User: How does this 73-residue minibinder sit on its target, a lipocalin-like domain-containing protein from Paenimyroides?

Target: MKKVLLLLVAVSFSFVSCDKNDDNQVAEVSPIHGKWEVKSFNAEATVNGTPIPDEDLDFENVIGTVFEFKAGNTIAITTFDDFEEKWTTDTGTYVYYPSENKIDCTMTDVEDGTKYTQTMNIKLLNATNYNFNVTEEEKDGGDIYKLSMDINCEKVK

Starting design: MSRAELEFLSRFVILIVYKKAGPDSPEYKEVKELLKSLSREERNQFFMEYMAGERKNVDRALELLRQIKAQSQ

The predicted pose of the binder on its target:
Amino acid sequence: MKKVLLLLVAVSFSFVSCDKNDDNQVAEVSPIHGKWEVKSFNAEATVNGTPIPDEDLDFENVIGTVFEFKAGNTIAITTFDDFEEKWTTDTGTYVYYPSENKIDCTMTDVEDGTKYTQTMNIKLLNATNYNFNVTEEEKDGGDIYKLSMDINCEKVK
Amino acid sequence: MSRAELEFLSRFVILIVYKKAGPDSPEYKEVKELLKSLSREERNQFFMEYMAGERKNVDRALELLRQIKAQSQ
């Protein structure tokens, strides 16, 4: 039940455990629909709350990534793949939880068909800006390892 | 494993080695260098073997990374 298995299994289990809260939201036209381009980001890593220098982590530059939220709760994420030296697009589905300020995505990697999840914790969403946080955490031997990225997008015209 | 998962896992291994060996250790510096040099397929092999093993320490990480790089020569 380690991180890799948890990511694949947690995708399935998180979906099940989160999908039916007594929420007051039914699927409706959402302000998230459309294309959003990453214009800036800030990444942080901590061990037991103590920050690790950014230069030690070599976070991938995500500027230029495009998130497209489409009708039918579908999503496409277009990123630059350094190994293939091209832009690649993963597709998937999403569930928007406005009362929790989050979007849960279930994605398929276009290169090998592997499924993965991503939770976007919404910080700001309006007609022109979409800012969100992604956070991952791992525990080992009483230590807590945390990766966090704040991502700021603008609507593509 | 997807590229997104491999990227996150690579950073967690770096954090674990940072904590256990320290940022000034030759072990930490070697792990960072070797991880950065891996292809996607080599990263997938590393994480599948590292996570499957019972021994999850700095020495095991280095052992696997060195083995994988040697076989790619």

Reply: Mostly along its first helix. The binder's R11, F12 and L15 lie against a largely hydrophobic patch that includes the target's I52, L57, F59, Y145 and L147, while basic side chains meet surrounding acids. Every structure and binding effect here is computed, not measured.

User: Is the binder mutant M1->L + R3->K + Y18->R predicted to bind more strongly?

Reply: Yes, it appears to, and it becomes the running best. At the start of helix 1, K3 trades arginine's links to the target's E60 and T79 for salt bridges with D90 and D109. Further along, R18 keeps tyrosine's contact with the target's I52 and adds a bridge to D56. Position 1 stays marginal. Better charge pairing probably helps, though no mutation is isolated.

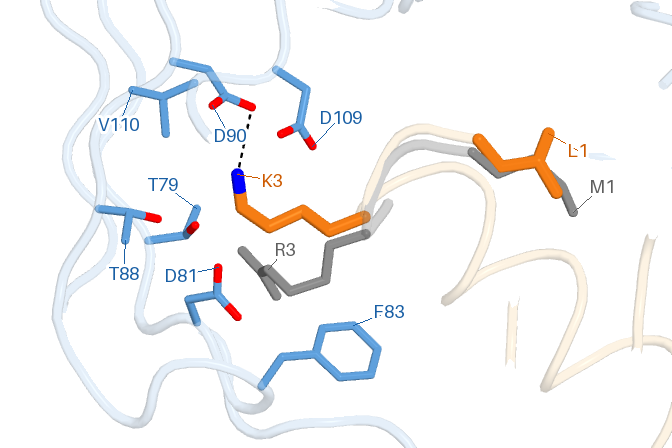
R3->K and M1->L near the target's D81, D90 and D109, with old side chains gray, new ones orange and target residues blue. Here and below, any dashes link polar atoms that lie close in one sampled model; the discussion ignores those that don't recur across predictions.

User: Does F12->H + L15->I + Y28->K impair binding?

Reply: Yes, predicted binding is severely impaired, with no reliable placement. In the running best, F12 and L15 of helix 1 both cover the target's Y145 and L147, while Y28 of helix 2 is peripheral. A polar ring and a differently branched side chain may spoil that packing.

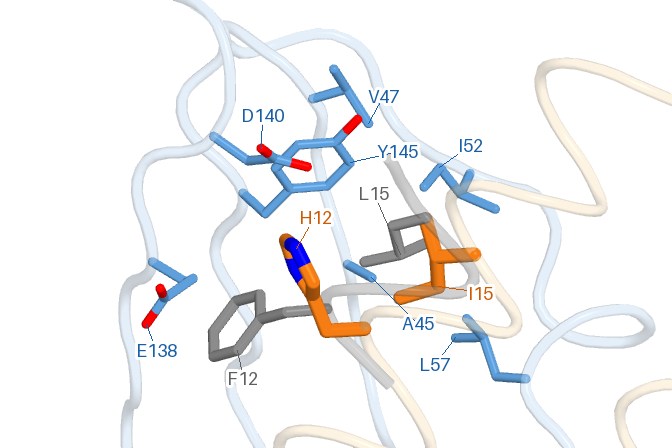
F12->H and L15->I beside the target's I52, E138 and Y145.

User: Could E7->D + L9->V + K19->G give a tighter hold?

Reply: No, the predicted hold is far looser and the docking uncertain. Of these helix 1 residues, K19 contributes most, lying against the target's V47 and Y145 and pairing with D143. Glycine offers no side chain and can destabilize a helix, making it the likeliest culprit.

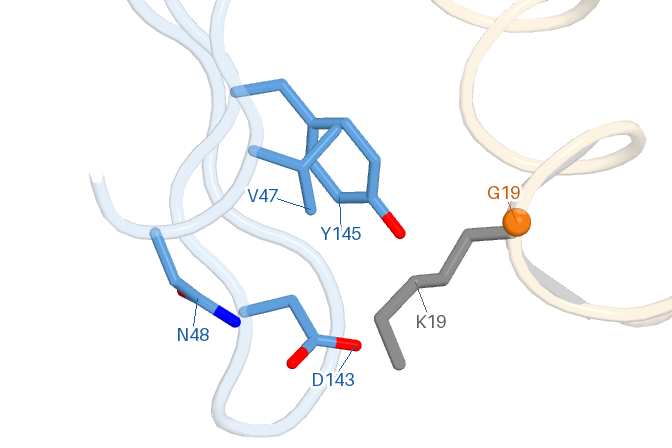
K19->G laid onto the earlier pose, near the target's V47, D143 and Y145.

User: Is R18->L + K19->F an improvement over the running best?

Reply: No, it's predicted to be a large step backward. Both new side chains still touch the target, but the salt bridges to its D56 and D143 vanish, and the binder's L15 slips off the target's I52 and Y145. This end of helix 1 seems to need polar partners for those acids.

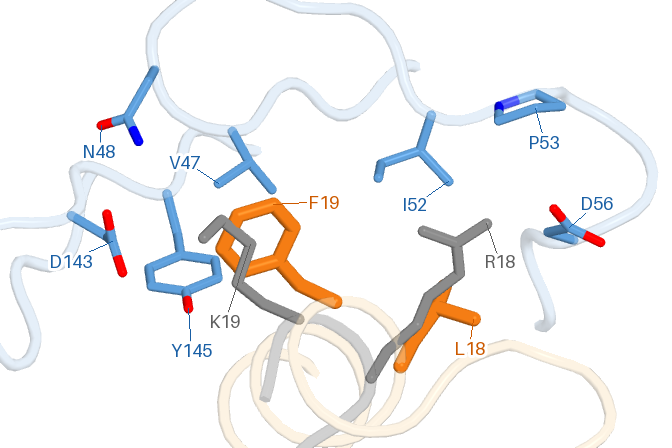
R18->L and K19->F by the target's V47, D56 and D143.

User: Is K3->R + S39->G predicted to bind more strongly?

Reply: No, it appears to bind far more weakly, without a settled position. Lysine's fit with the target's D90 and D109 may matter, but the starting design docks with arginine here. Glycine could also loosen the loop before helix 3, so the cause is unclear.

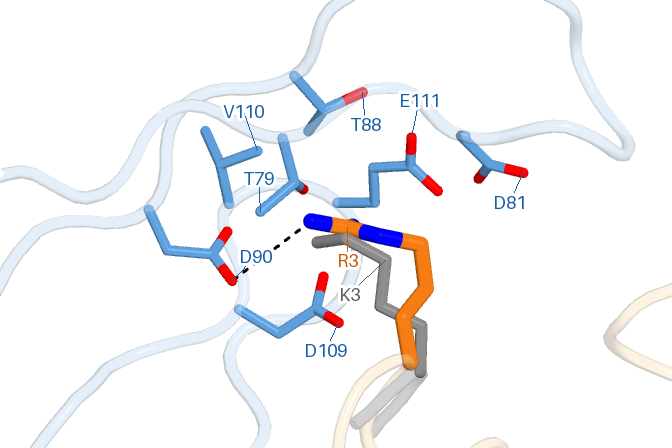
K3->R near the target's D81, D90 and D109.

User: Does L9->F + L15->F impair binding?

Reply: Yes, heavily in the prediction, which finds no convincing arrangement. The binder's L9 hardly meets the target, whereas L15 sits among the target's A45, I52, Y145 and L147. Larger rings might crowd either that patch or the binder's own fold.

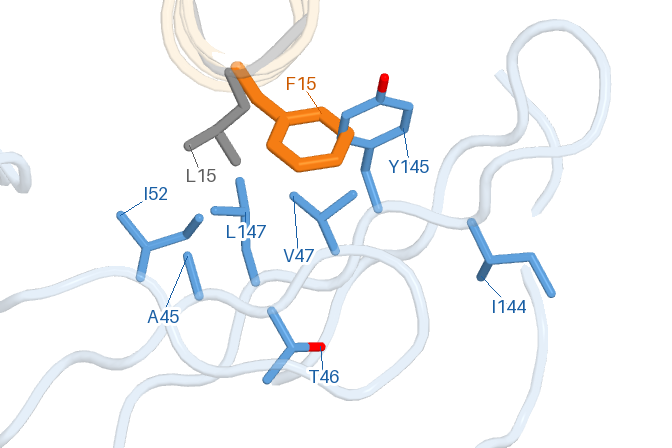
L15->F laid onto the earlier pose, by the target's A45, I52 and Y145.

User: Could I16->E + L38->F tighten the hold?

Reply: No, the modelled hold is much looser, and placement is unreliable. I16 in helix 1 rests on the target's D140 and Y145, so glutamate plausibly brings repulsion and poorer packing. The loop residue L38 only grazes the target's F83.

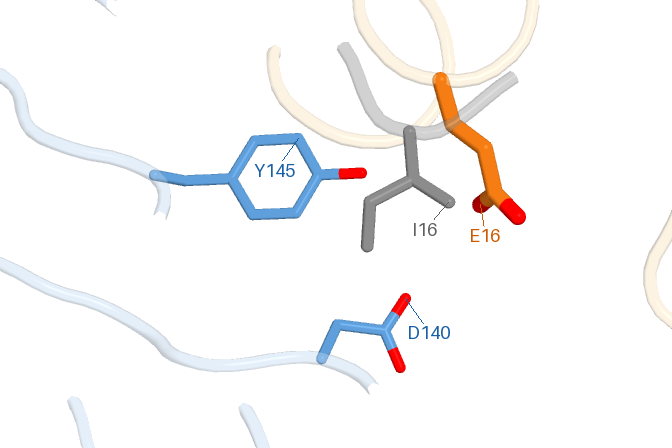
I16->E beside the target's D140 and Y145.

User: Is S2->L + R40->Y + R43->L an improvement?

Reply: No, it's a major predicted setback, with no trustworthy docking. The binder's small S2 fits against the target's D109, T114 and Y116. In helix 3, both arginines lean on the target's F83, and R40 pairs with D109 and D112. Losing positive charge against these acids probably hurts.

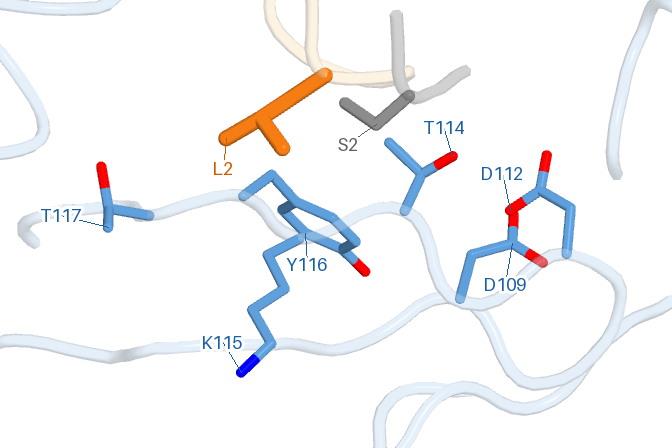
S2->L near the target's D109, T114 and Y116.

User: Is L1->H + S39->F + R43->E predicted to bind more strongly?

Reply: No, it appears much weaker, and its position is unresolved. The binder's L1 and S39 only skim the target, but R43 lies on the target's F83, in an acidic loop. Reversing that charge is a plausible cause.

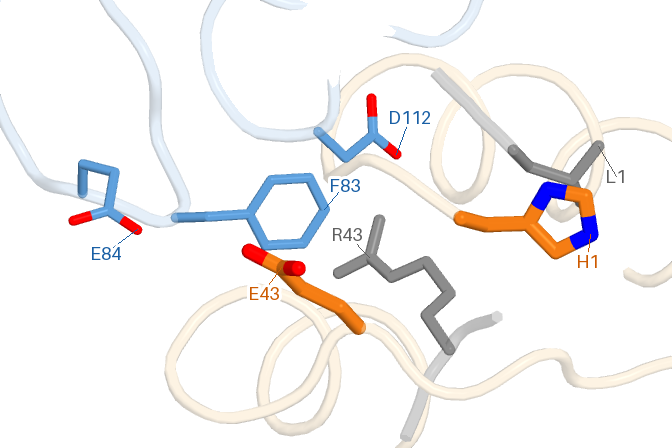
L1->H and R43->E laid onto the earlier pose, near the target's F83, E84 and D112.

User: Does R11->F + R60->A impair binding?

Reply: No, it improves predicted binding and becomes the running best. Midway along helix 1, R11 donates a hydrogen bond to the target's D58 backbone. F11 gives that up, keeps the target's F59 and L147, and adds L57 as the binder shifts. An aromatic ring seems to suit this hydrophobic patch. Position 60, in helix 4, makes no lasting contact, though it could act indirectly.

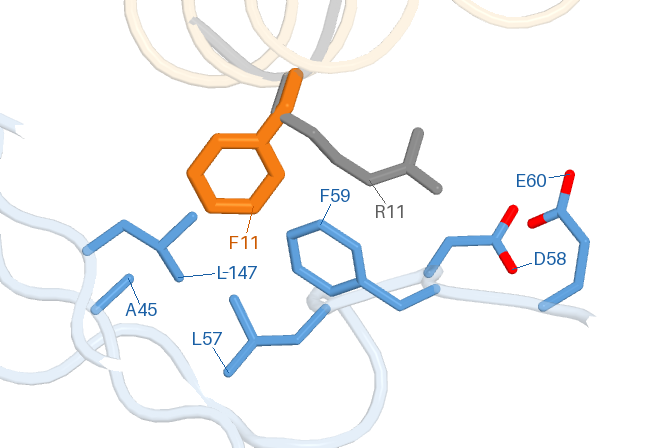
R11->F among the target's L57, F59 and L147.

User: Could L38->W + M51->V give a tighter hold?

Reply: No, a looser one is predicted. Tryptophan, like leucine, only brushes the target's F83, and position 51 in helix 3 has no steady partner. The binder moves, its E5 and L6 leaving the target's Y116 and F83, which suggests an indirect effect.

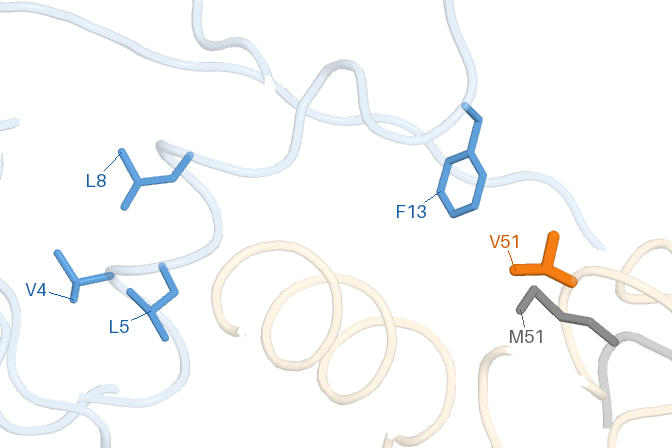
M51->V near the target's V4, L5 and L8.

User: Is F8->T + K19->H an improvement over the running best?

Reply: Yes, a predicted improvement, and both mutations carry forward. In a shifted pose, H19 keeps lysine's packing on the target's V47 and Y145 and replaces the D143 salt bridge with a hydrogen bond. Histidine offers both a ring and polarity, which may suit this mixed site. The smaller T8, also in helix 1, keeps the target's E136 but releases L147. Either could drive the gain.

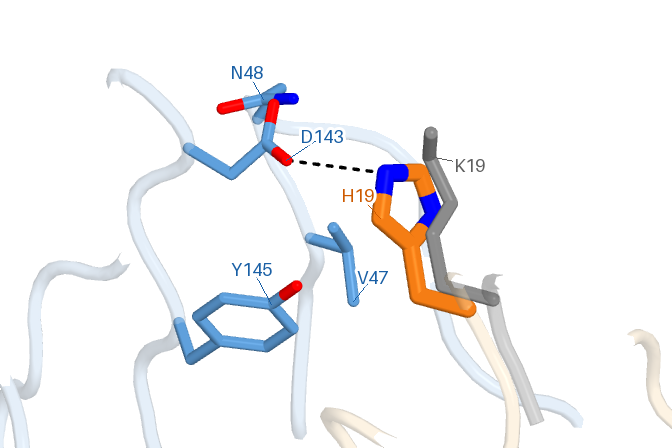
K19->H by the target's V47, D143 and Y145.

User: Is E5->K + L15->F predicted to bind more strongly?

Reply: No, it appears weaker. F15 reaches beyond leucine's partner, the target's I52, to A45, T46, V47 and Y145. But the binder shifts: K5 loses glutamate's contact with the target's Y116, and K3 and L6 leave the target's F83. Local gains may come at the expense of the helix's other end.

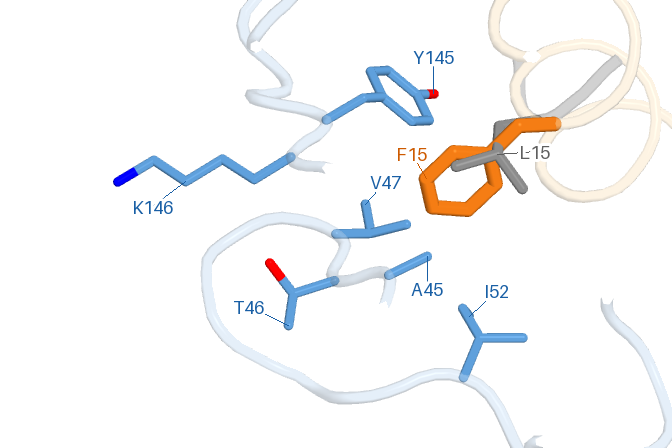
L15->F among the target's A45, V47, I52 and Y145.

User: Does L15->A + K56->W impair binding?

Reply: Yes, predicted binding is impaired. The binder's loop residue 56 goes from almost no contact to packing on the target's E138 and D140, with a hydrogen bond to E138. However, A15 scarcely reaches the target's I52, and the binder's I16 leaves the target's D140. The new contact apparently cannot offset thinner packing along helix 1.

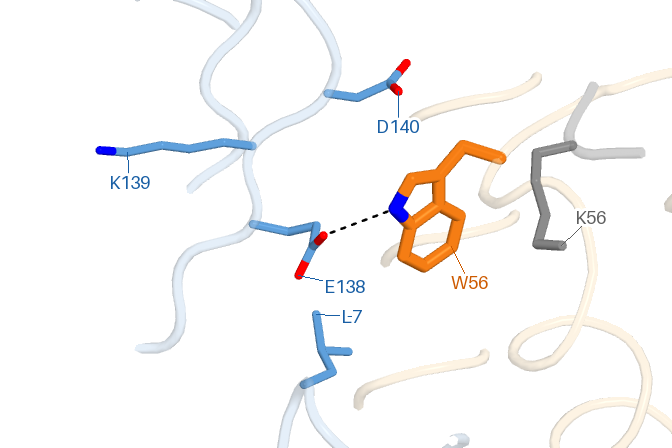
K56->W near the target's E138 and D140, with the old binder laid onto the new pose.

User: Could T8->V + H19->G + R40->M tighten the hold?

Reply: No, the expected hold is far looser. V8 still meets the target's E136, but G19 and M40 have no stable contacts. That forfeits histidine's hydrogen bond to the target's D143 and arginine's bridges to D109 and D112, probably weakening both ends of the interface.

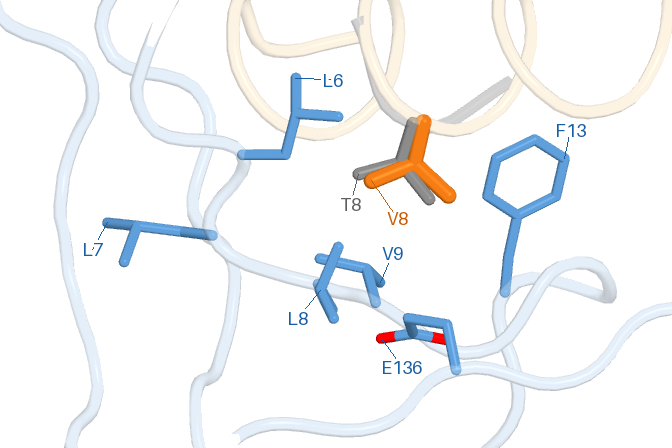
T8->V near the target's E136.

User: Is L1->M + A4->P + T8->V an improvement?

Reply: No, it's predicted to be on par, so the running best stays. Despite a shift, position 1 remains marginal, P4 takes alanine's place on the target's Y116, and V8 keeps the target's E136. Proline is often tolerated in a helix's first turn. Valine looks acceptable too, implicating H19->G, R40->M or both in the previous mutant.

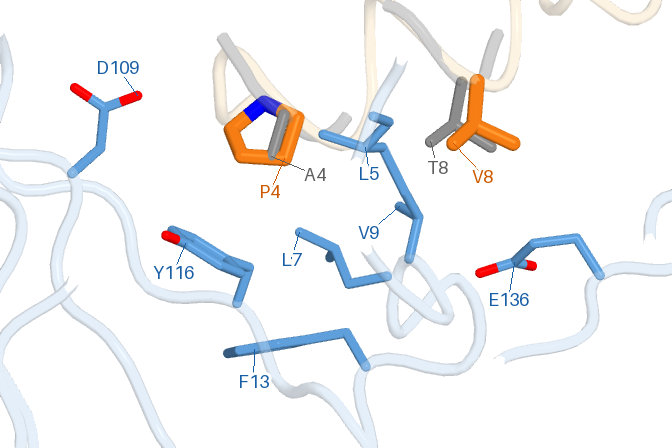
T8->V and A4->P by the target's Y116 and E136.

User: Is E7->K + K36->N predicted to bind more strongly?

Reply: No, it appears comparable and isn't kept. K7 turns a like-charge encounter with the target's D82 into a salt bridge and hydrogen-bonds to the F80 backbone. Position 36 in helix 2 has no steady contact either way. The contacts don't explain the lack of gain.

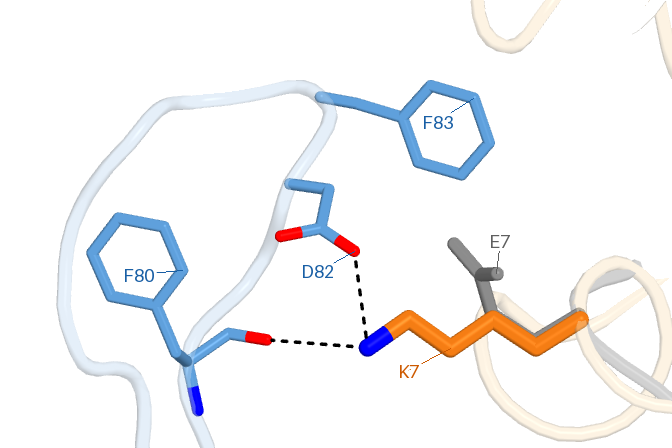
E7->K beside the target's F80, D82 and F83.

User: Does S2->N + E5->V impair binding?

Reply: Yes, the prediction is weaker binding. N2 stays near serine's partners, the target's D109, T114 and Y116. V5, however, swaps the target's Y116 for its L8, and the binder's A4 also leaves Y116 as the pose moves. Losing that tyrosine may be the cost.

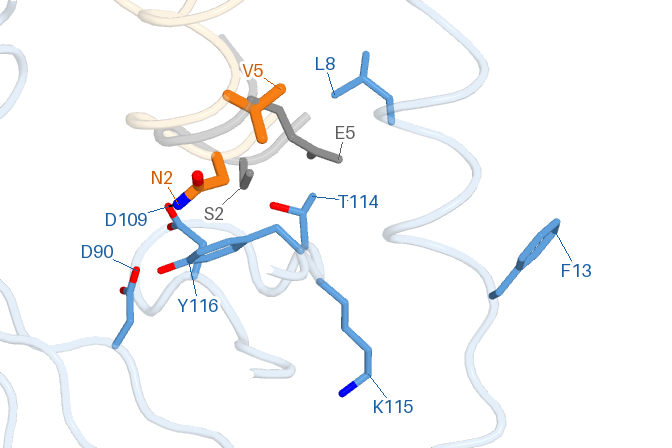
S2->N and E5->V near the target's L8, T114 and Y116.

User: Which design comes out best overall?

Reply: The one carrying M1->L + R3->K + F8->T + R11->F + Y18->R + K19->H + R60->A. It is predicted to bind far better than the start, with a confidently modelled interface.

Final design: LSKAELETLSFFVILIVRHKAGPDSPEYKEVKELLKSLSREERNQFFMEYMAGERKNVDAALELLRQIKAQSQ

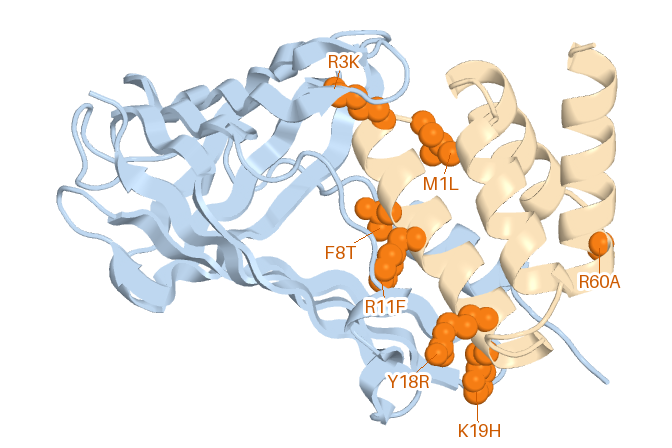
The final complex, with the target pale blue, the binder pale orange and side chains that differ from the start as orange spheres.

User: What does this target want from a binder?

Reply: The predictions favor a helix with a hydrophobic middle and basic or polar ends, though combined mutations leave individual roles inferred. In the middle, they favor binder F11 on the target's L57, F59 and L147, binder F12 and I16 on the target's Y145, and a medium-sized leucine at 15 on the target's I52.

At one end, binder K3 and R40 pair with the target's D90, D109 and D112, binder R43 rests on the target's F83, and binder S2, A4 and E5 cover the target's Y116. At the other, binder R18, H19 and K20 meet the target's D56, D143 and D140. Positions 1, 7 and 8 appear more forgiving.

The predictions discourage glycine at 19, hydrophobic replacements for the side chains that pair with those acids, new negative charge at 16 or 43, resizing 15, and replacing E5. Extra contacts alone are not enough, particularly when the helix loses its seat elsewhere.